Side-chain changes in a nanobody directed at Coq4

The target was the coenzyme Q (ubiquinone) biosynthesis protein Coq4 from Pseudomonadota.

Target sequence: MEFLKQTCRATLREGLSELYCHAPEVAEVSDRKGKSFRDHDLTHVIFGCDTSLEGEILLKPWILFGTTITVDEIKAYQADPEVKRLNEEGLEMMGGRLKTYILAFIYYFPMFFWIWLRCVRNMTEKWPHSEVTEAMLDTPLEELRRRYGITLYRHR

Starting nanobody, numbered sequentially along the chain: EVQLVESGGGLVQPGGSLRLSCAASGFIFSYHEMYWVRQAPGKGLEWVSEINSDGSTTKYADSVEGRFTISRDNAKNTLYLQMNSLRPEDTAVYYCAKIAYYGFLLFNIIESRGQGTLVTVSS

Modelled complex:
Amino acid sequence: MEFLKQTCRATLREGLSELYCHAPEVAEVSDRKGKSFRDHDLTHVIFGCDTSLEGEILLKPWILFGTTITVDEIKAYQADPEVKRLNEEGLEMMGGRLKTYILAFIYYFPMFFWIWLRCVRNMTEKWPHSEVTEAMLDTPLEELRRRYGITLYRHR
Amino acid sequence: EVQLVESGGGLVQPGGSLRLSCAASGFIFSYHEMYWVRQAPGKGLEWVSEINSDGSTTKYADSVEGRFTISRDNAKNTLYLQMNSLRPEDTAVYYCAKIAYYGFLLFNIIESRGQGTLVTVSS
């Protein structure tokens, strides 16, 4: 995935299209739910986190410390009936993987500190979570990351 | 659109073997971890096995470890489950699945699976 690379020359719009090529099921949900879900999908692209378990875990500190998202926006997202349903169905289906999820969280938890540090030290301003413009969508990812001081975390 | 088509199910005696296949399309198969899940009659979904994108790491539920083997052929966009030493409790509809992790705070997942293939283990 090209949007995972710090120096990706694709635009934010092209990076979102690449995310949706890899995760058409995410695209389907976002098409039905609209802007707030697309705004979340854009954070996957700009912070270089795919839809894997690792990508999702590592995205959380980027959203919390590197964006303008508010508590009210988080509450509204989590209150959405479809989000609640997906959480419940996912946990039921994947209950046998609980040990795997716990071990992954423990493994990646120290990396929250390093991502937080990058937000505090390197970001010149927070990513405007709900205020992404058409001009931003047509801007290369490399340029956007440079403007906001976003240095992608690579744990390898 | 994610499309997953399971095949290879059937009726088998206890101690027998089956090999399940899953044909994948609508996404780049070689980039994604893949899963087998099953649903026994009147029960919920149960995770069975998973394999990472290049096939180097596999994991199994305790109930099937040592008897089942997950594998993939990225050139053919195909996922496999070799099931040996089958028991009556392995009777279920078997699904191959793709999982996208999605959300802000908790385990949020979007699951894609096929229609499944029935495995019946009976005398």

All structures and effects on binding described here were predicted by computation, and none was measured in an experiment.

Trial 1. The change p.Gly103Thr added a branched side chain in the binder's CDR3, where the glycine backbone had hydrogen-bonded to target Glu56. Predicted affinity was much lower than for the starting design, which remained the incumbent. The variant could not be placed reliably on the target, so its contacts were unknown. The position may have lacked room for a side chain, or required a backbone conformation that glycine adopts most easily.

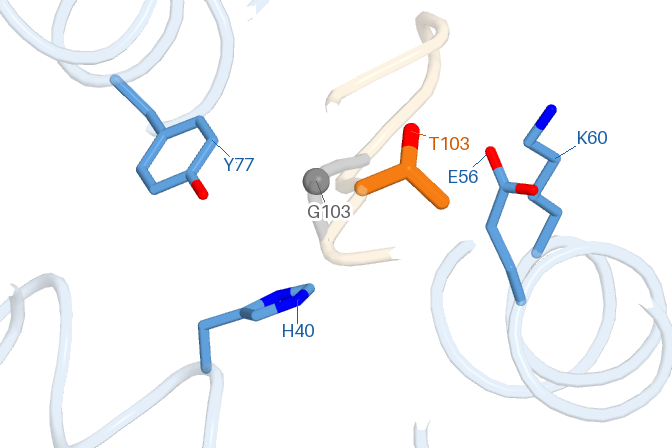
The p.Gly103Thr site with target His40, Glu56, Lys60 and Tyr77, showing the old residue in gray, the new in orange and target residues in blue. Only one of the repeated predictions is pictured each time, with dashes for its possible hydrogen bonds; the text counts only contacts that most of the models share.

Trial 2. The changes p.His32Ser, p.Phe104Leu and p.Asn108Asp were made together. In CDR1, His32 had packed against and hydrogen-bonded to target His22. In CDR3, Phe104 had touched target His40, Ile63, Ile69 and Tyr77 and bonded through its backbone to Lys60, while Asn108 had rested on target Asn87. Predicted affinity fell far below the incumbent's. No dependable model of the complex emerged. Removing two rings probably cost packing, although no single change could be blamed.

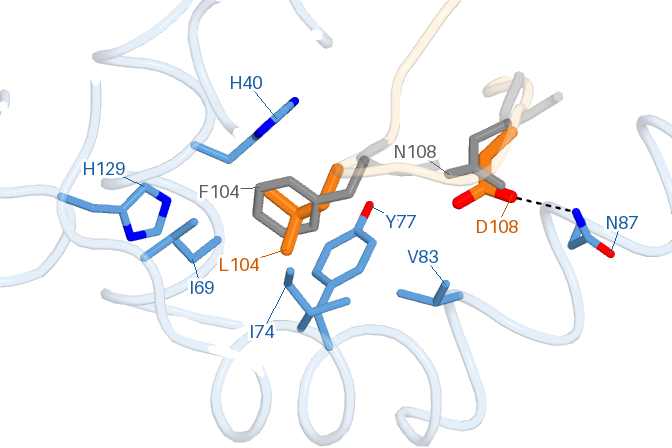
The changes p.Phe104Leu and p.Asn108Asp, with target His40, Ile69, Tyr77 and Asn87.

Trial 3. With p.Gly103Lys, a long, positively charged residue replaced the glycine whose backbone bonded to target Glu56. The result was a much lower predicted affinity. The binding mode was uncertain, leaving no evidence of a salt bridge to the glutamate. Since threonine and lysine differ greatly yet fared alike, the loss of glycine's small size or flexibility was the likelier cause.

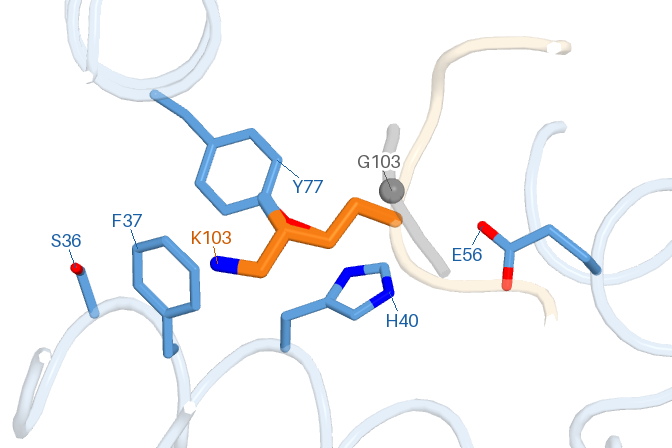
The p.Gly103Lys site among target Phe37, His40, Glu56 and Tyr77.

Trial 4. In CDR1, p.Tyr31Asn replaced a ring that had lain against target Met1 and His22. Predicted affinity was lower. Asn31 still touched His22 and formed a hydrogen bond to it, but no longer reached Met1; elsewhere, binder Phe104 gained contact with target Ile74. The new bond apparently did not make up for the fit of the tyrosine, perhaps because an amide must give up bonds to water to form one.

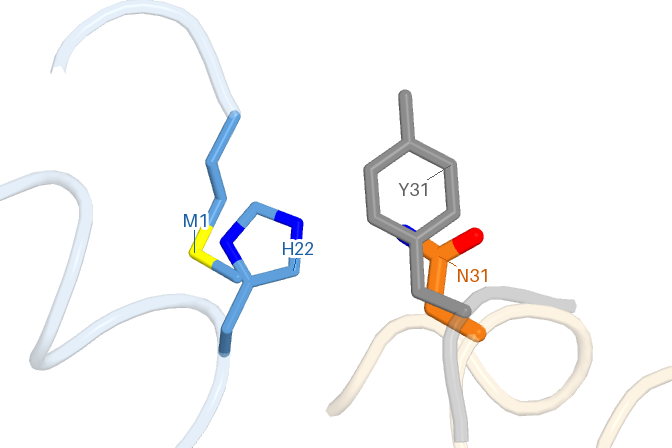
The change p.Tyr31Asn beside target Met1 and His22.

Trial 5. The CDR3 change p.Phe107Leu altered a residue that had packed against target Leu91 and Tyr101. Predicted affinity was essentially unchanged, and the incumbent was retained. Leu107 met target Leu53, Tyr101 and Phe105. Binder Leu105 also reached target Leu64, while binder Glu111 left target Met93. One set of hydrophobic contacts seemed to have been traded for another of similar worth, suggesting that an aromatic ring was unnecessary here.

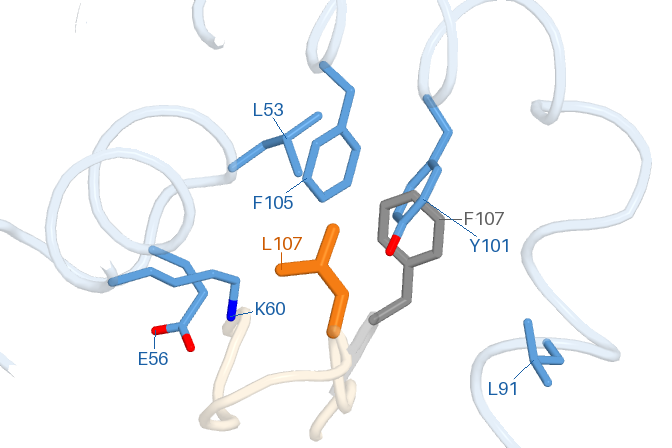
The p.Phe107Leu site with target Leu53, Leu91, Tyr101 and Phe105.

Trial 6. Binder Ile110, which had nestled against target Glu25, Val26, Val29 and Leu86, was enlarged by p.Ile110Tyr. The variant had lower predicted affinity than the incumbent. Its position on the target was too uncertain to assign contacts. This largely aliphatic patch of helical residues plausibly suited a compact, branched side chain better than a long ring with a polar tip.

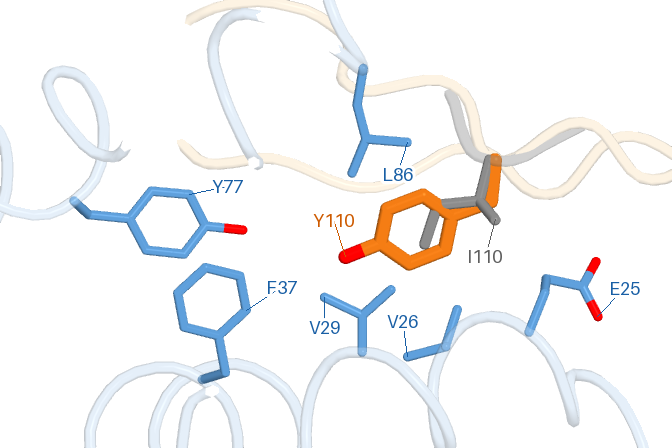
The change p.Ile110Tyr near target Glu25, Val26, Val29 and Leu86.

Trial 7. This trial combined p.Tyr102Gly, p.Phe107Ser and p.Ser112Arg in CDR3. Tyr102 had packed against target Val26, Phe37 and His40 and hydrogen-bonded to Asp41. Phe107 had touched target Leu91 and Tyr101, whereas Ser112 had only grazed target Glu25. Predicted affinity came out lower. No trustworthy arrangement of the complex was found. Stripping away two aromatic side chains was a likely cause, but their effects could not be separated from each other or from that of the arginine.

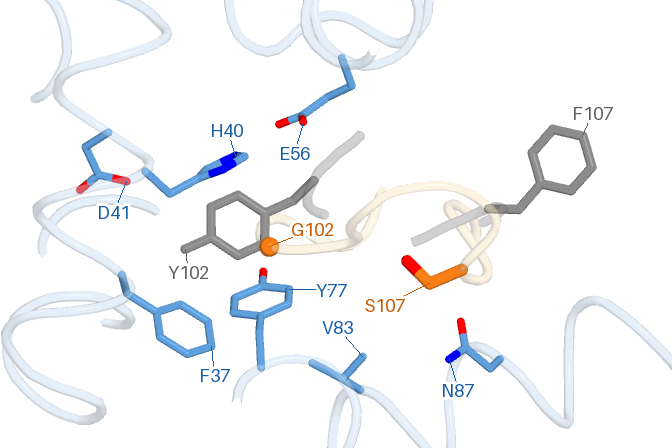
The changes p.Tyr102Gly and p.Phe107Ser, with target Phe37, His40, Asp41 and Glu56.

Trial 8. The changes p.Ala100Ser, p.Phe107Leu and p.Asn108Gly were introduced into CDR3. Ala100 had contacted target Glu25, Phe107 target Leu91 and Tyr101, and Asn108 target Asn87. Predicted affinity was higher, and the variant became the incumbent with all three changes. Ser100 stayed against Glu25 and hydrogen-bonded to it and to target Thr51. Leu107 lay against target Leu53 and Tyr101, while Gly108 only brushed target Leu86 and Asn87. Nearby, binder Ile109 gained a backbone hydrogen bond with target Leu86, and binder Tyr102 and Leu106 gained packing against target Asp41 and Asn87, respectively; binder Glu111 lost target Met93. Because p.Phe107Leu alone had been neutral, the benefit probably involved the serine hydroxyl finding polar partners, the glycine letting the loop settle, or both.

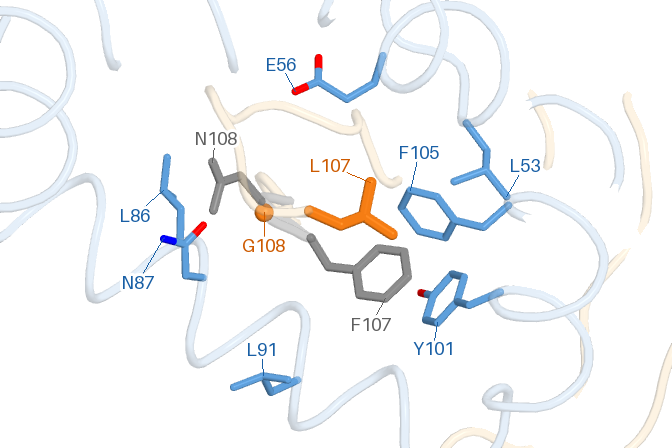
The changes p.Phe107Leu and p.Asn108Gly, with target Leu53, Leu86, Asn87 and Tyr101.

Trial 9. The change p.Tyr101Asp put a short acid into CDR3. The binder's tyrosine had packed against target Ser52, Leu53, Glu56 and Tyr101, hydrogen-bonded to Arg97, and paired its backbone with that of Thr51. Predicted affinity was far lower than the incumbent's. The variant had no well-defined placement. Aspartate presumably could not fill the space left by the ring, and its charge may also have been repelled by Glu56.

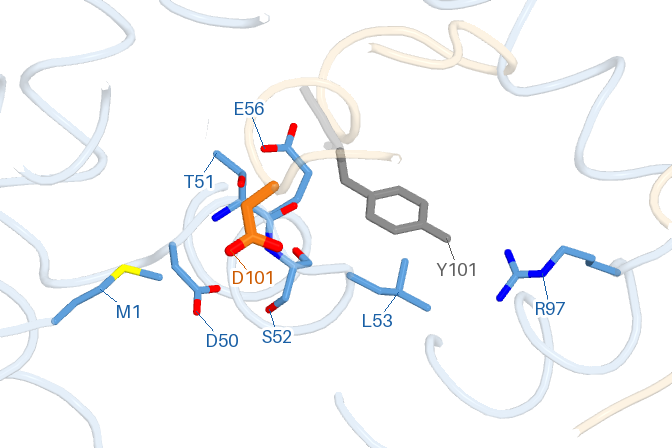
The p.Tyr101Asp variant laid onto the earlier design's pose, with target Thr51, Leu53, Glu56 and Arg97.

Trial 10. In p.Ile109Asn, a polar residue of similar size replaced a CDR3 isoleucine that had covered target Glu89, Gly90 and Met93 and shared a backbone hydrogen bond with Leu86. This lowered predicted affinity. Asn109 kept the backbone bond but lost the packing, and binder Lys98 and Ile99 lost packing against target Glu25 and Met93, respectively. The helix surface around Gly90 appeared to prefer a nonpolar partner.

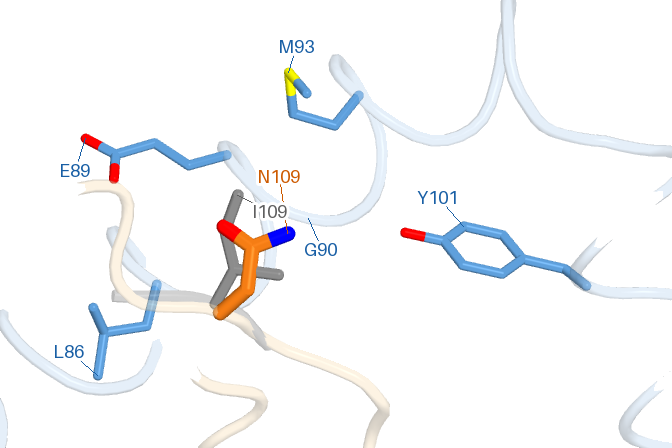
The p.Ile109Asn site with target Leu86, Glu89, Gly90 and Met93.

Trial 11. The change p.Leu106Gly removed a CDR3 side chain that had leaned on target Asn87, at a position whose backbone bonded to target Lys60. A higher predicted affinity made this variant the incumbent. Gly106 preserved the backbone bond. Binder Tyr102 gained a hydrogen bond to target Ser30 and lost one to the Phe37 backbone, while binder Phe104 gained packing against target Phe37 and Val83 and lost its bond to Lys60. Binder Tyr101 ceased to pack against target Tyr101. Added flexibility may have let the neighboring rings seat better, although these mixed exchanges did not establish a cause.

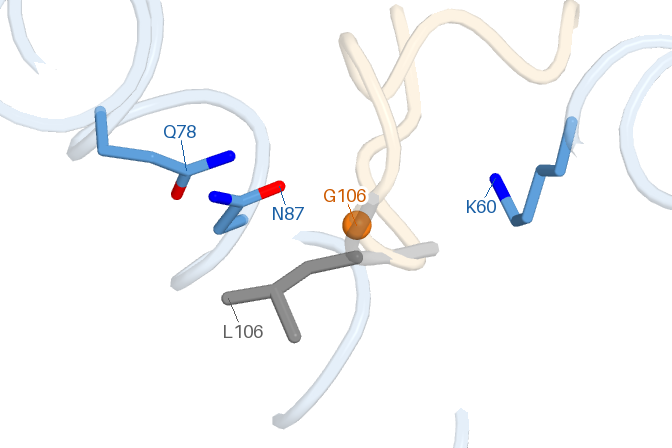
The change p.Leu106Gly beside target Lys60, Gln78 and Asn87.

Trial 12. With p.Ile109Phe, an aromatic residue replaced the isoleucine that lay over target Glu89, Gly90 and Met93 and bonded to the Leu86 backbone. Predicted affinity was lower than for the incumbent. Phe109 kept the packing partners but lost the backbone bond. Binder Tyr35, Leu105 and Leu107 also lost contact with target Met93, Ile63 and Tyr101, respectively. Taken with the asparagine result, this suggested that the site needed a side chain both nonpolar and compact enough to leave the loop undisturbed.

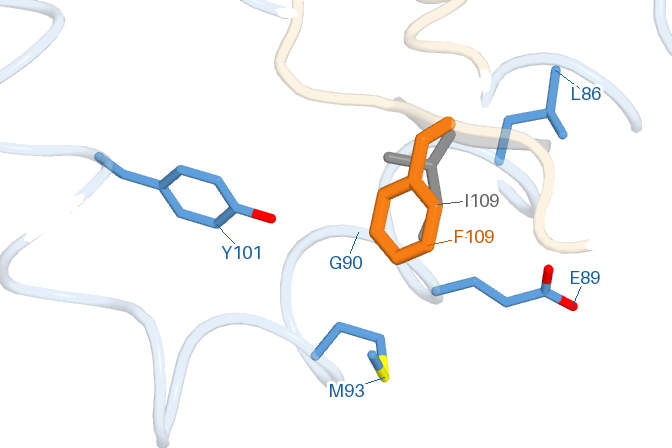
The change p.Ile109Phe with target Leu86, Glu89, Gly90 and Met93.

Trial 13. The change p.Tyr101Arg placed a positive charge where the binder's tyrosine had touched target Ser52, Leu53 and Glu56 and hydrogen-bonded to Thr51 and Arg97. Predicted affinity dropped sharply. New contacts could not be assigned with confidence. With both an acid and a base disfavored, the site seemed to call for a neutral, flat ring able to pack and hydrogen-bond at once.

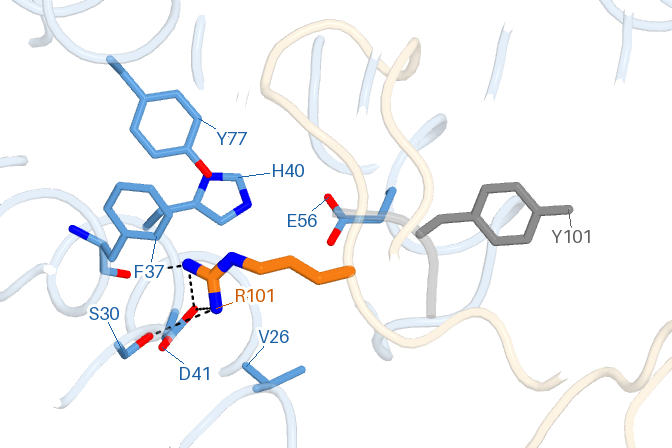
The p.Tyr101Arg site with target Phe37, His40, Asp41 and Glu56.

Trial 14. The change p.Tyr31Trp enlarged the CDR1 ring that, in the incumbent, rested on target His22. Lower predicted affinity followed. Trp31 still touched His22, but binder Ile28 no longer did. The bulkier indole may have displaced its neighbor. As asparagine had also been disfavored, tyrosine appeared to offer the best fit of the three.

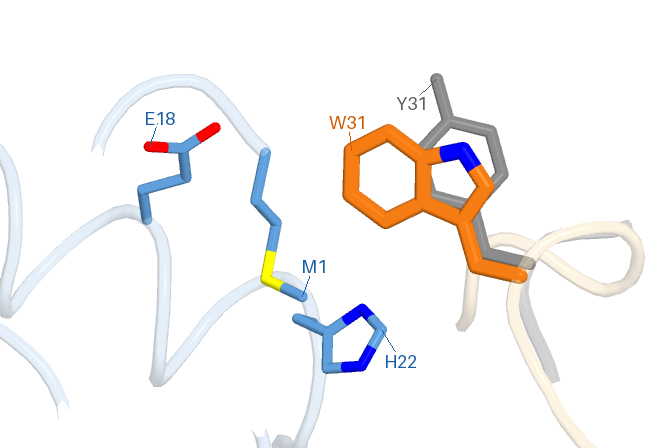
The change p.Tyr31Trp near target Met1, Glu18 and His22.

Trial 15. Also in CDR1, p.Ile28Pro replaced an isoleucine that had packed against target His22. Predicted affinity was higher, and the change was carried into a new incumbent. Pro28 touched target Cys21 as well as His22, while Trp47 in the binder's framework lost contact with target Gly96. Proline restricts the backbone, so it may have held the loop in a suitable shape while fitting against the end of the target helix.

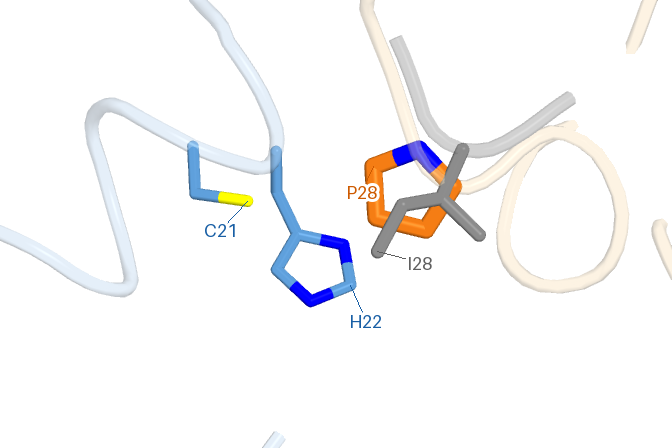
The p.Ile28Pro site beside target Cys21 and His22.

Trial 16. The change p.Tyr102Thr shortened a CDR3 residue that had packed against target Val26, Phe37, His40, Asp41 and Leu86 and hydrogen-bonded to Ser30 and Asp41. Predicted affinity was lower, and the incumbent stood. Thr102 hydrogen-bonded to target His40 and Asp41 and, through its backbone, to Tyr77, but packed only against Val26. Binder Ser100 lost its bond to target Thr51, and binder Phe104 exchanged target Phe37 and Val83 for Ile69, His129 and a backbone bond to Lys60. Polar contacts apparently could not replace a ring that filled the pocket.

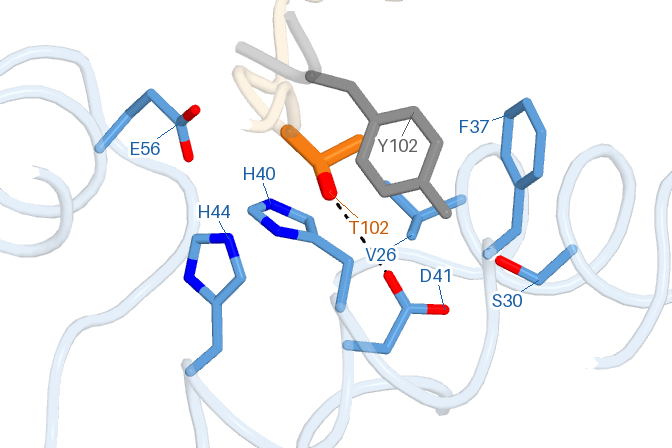
The change p.Tyr102Thr among target Val26, Ser30, Phe37, His40 and Asp41.

The best design was the incumbent from trial 15, carrying p.Ile28Pro, p.Ala100Ser, p.Leu106Gly, p.Phe107Leu and p.Asn108Gly. Its predicted affinity was much higher than that of the starting nanobody, and its interface was modelled with confidence.

Final sequence: EVQLVESGGGLVQPGGSLRLSCAASGFPFSYHEMYWVRQAPGKGLEWVSEINSDGSTTKYADSVEGRFTISRDNAKNTLYLQMNSLRPEDTAVYYCAKISYYGFLGLGIIESRGQGTLVTVSS

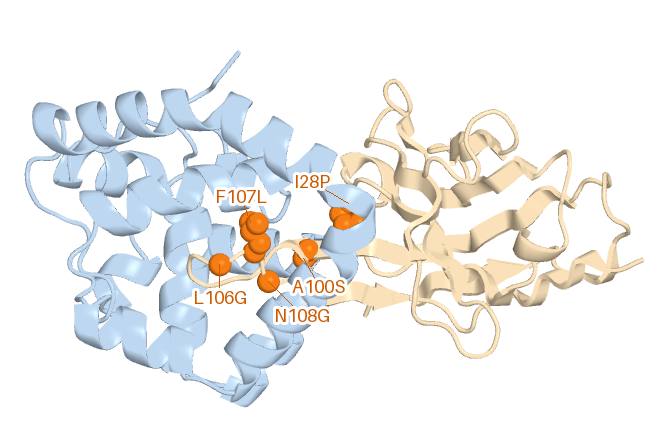
The whole final complex, with the target in pale blue, the binder in pale orange and side chains that differ from the start as orange spheres.

The predictions favored a binder that engaged Coq4 mainly through CDR3. Its core was tyrosine at positions 101 and 102, each combining ring packing with hydrogen bonds, followed by glycine at 103. Isoleucine suited both position 109, over target Gly90 and Met93, and position 110, against target Val26, Val29 and Leu86. Glycine was preferred to leucine at 106, and either leucine or phenylalanine served at 107. Binder Ser100 and Gly108 were favored as part of a combination. Binder Phe104 and Leu105 supplied further hydrophobic contact, and binder Glu50 and Lys98 formed salt bridges with target Arg97 and Glu25, respectively, although none of these was tested alone. In CDR1, the favored arrangement gathered Pro28, Tyr31 and His32 around target His22.

The predictions argued against adding a side chain at binder position 103, placing a charge at 101, shrinking the ring at 102, introducing aromatic bulk at 109 or 110, making 109 polar, or exchanging Tyr31 for a smaller amide or a larger ring. New hydrogen bonds accompanied higher predicted affinity where the core packing was preserved, but did not compensate for the loss of a well-fitted tyrosine.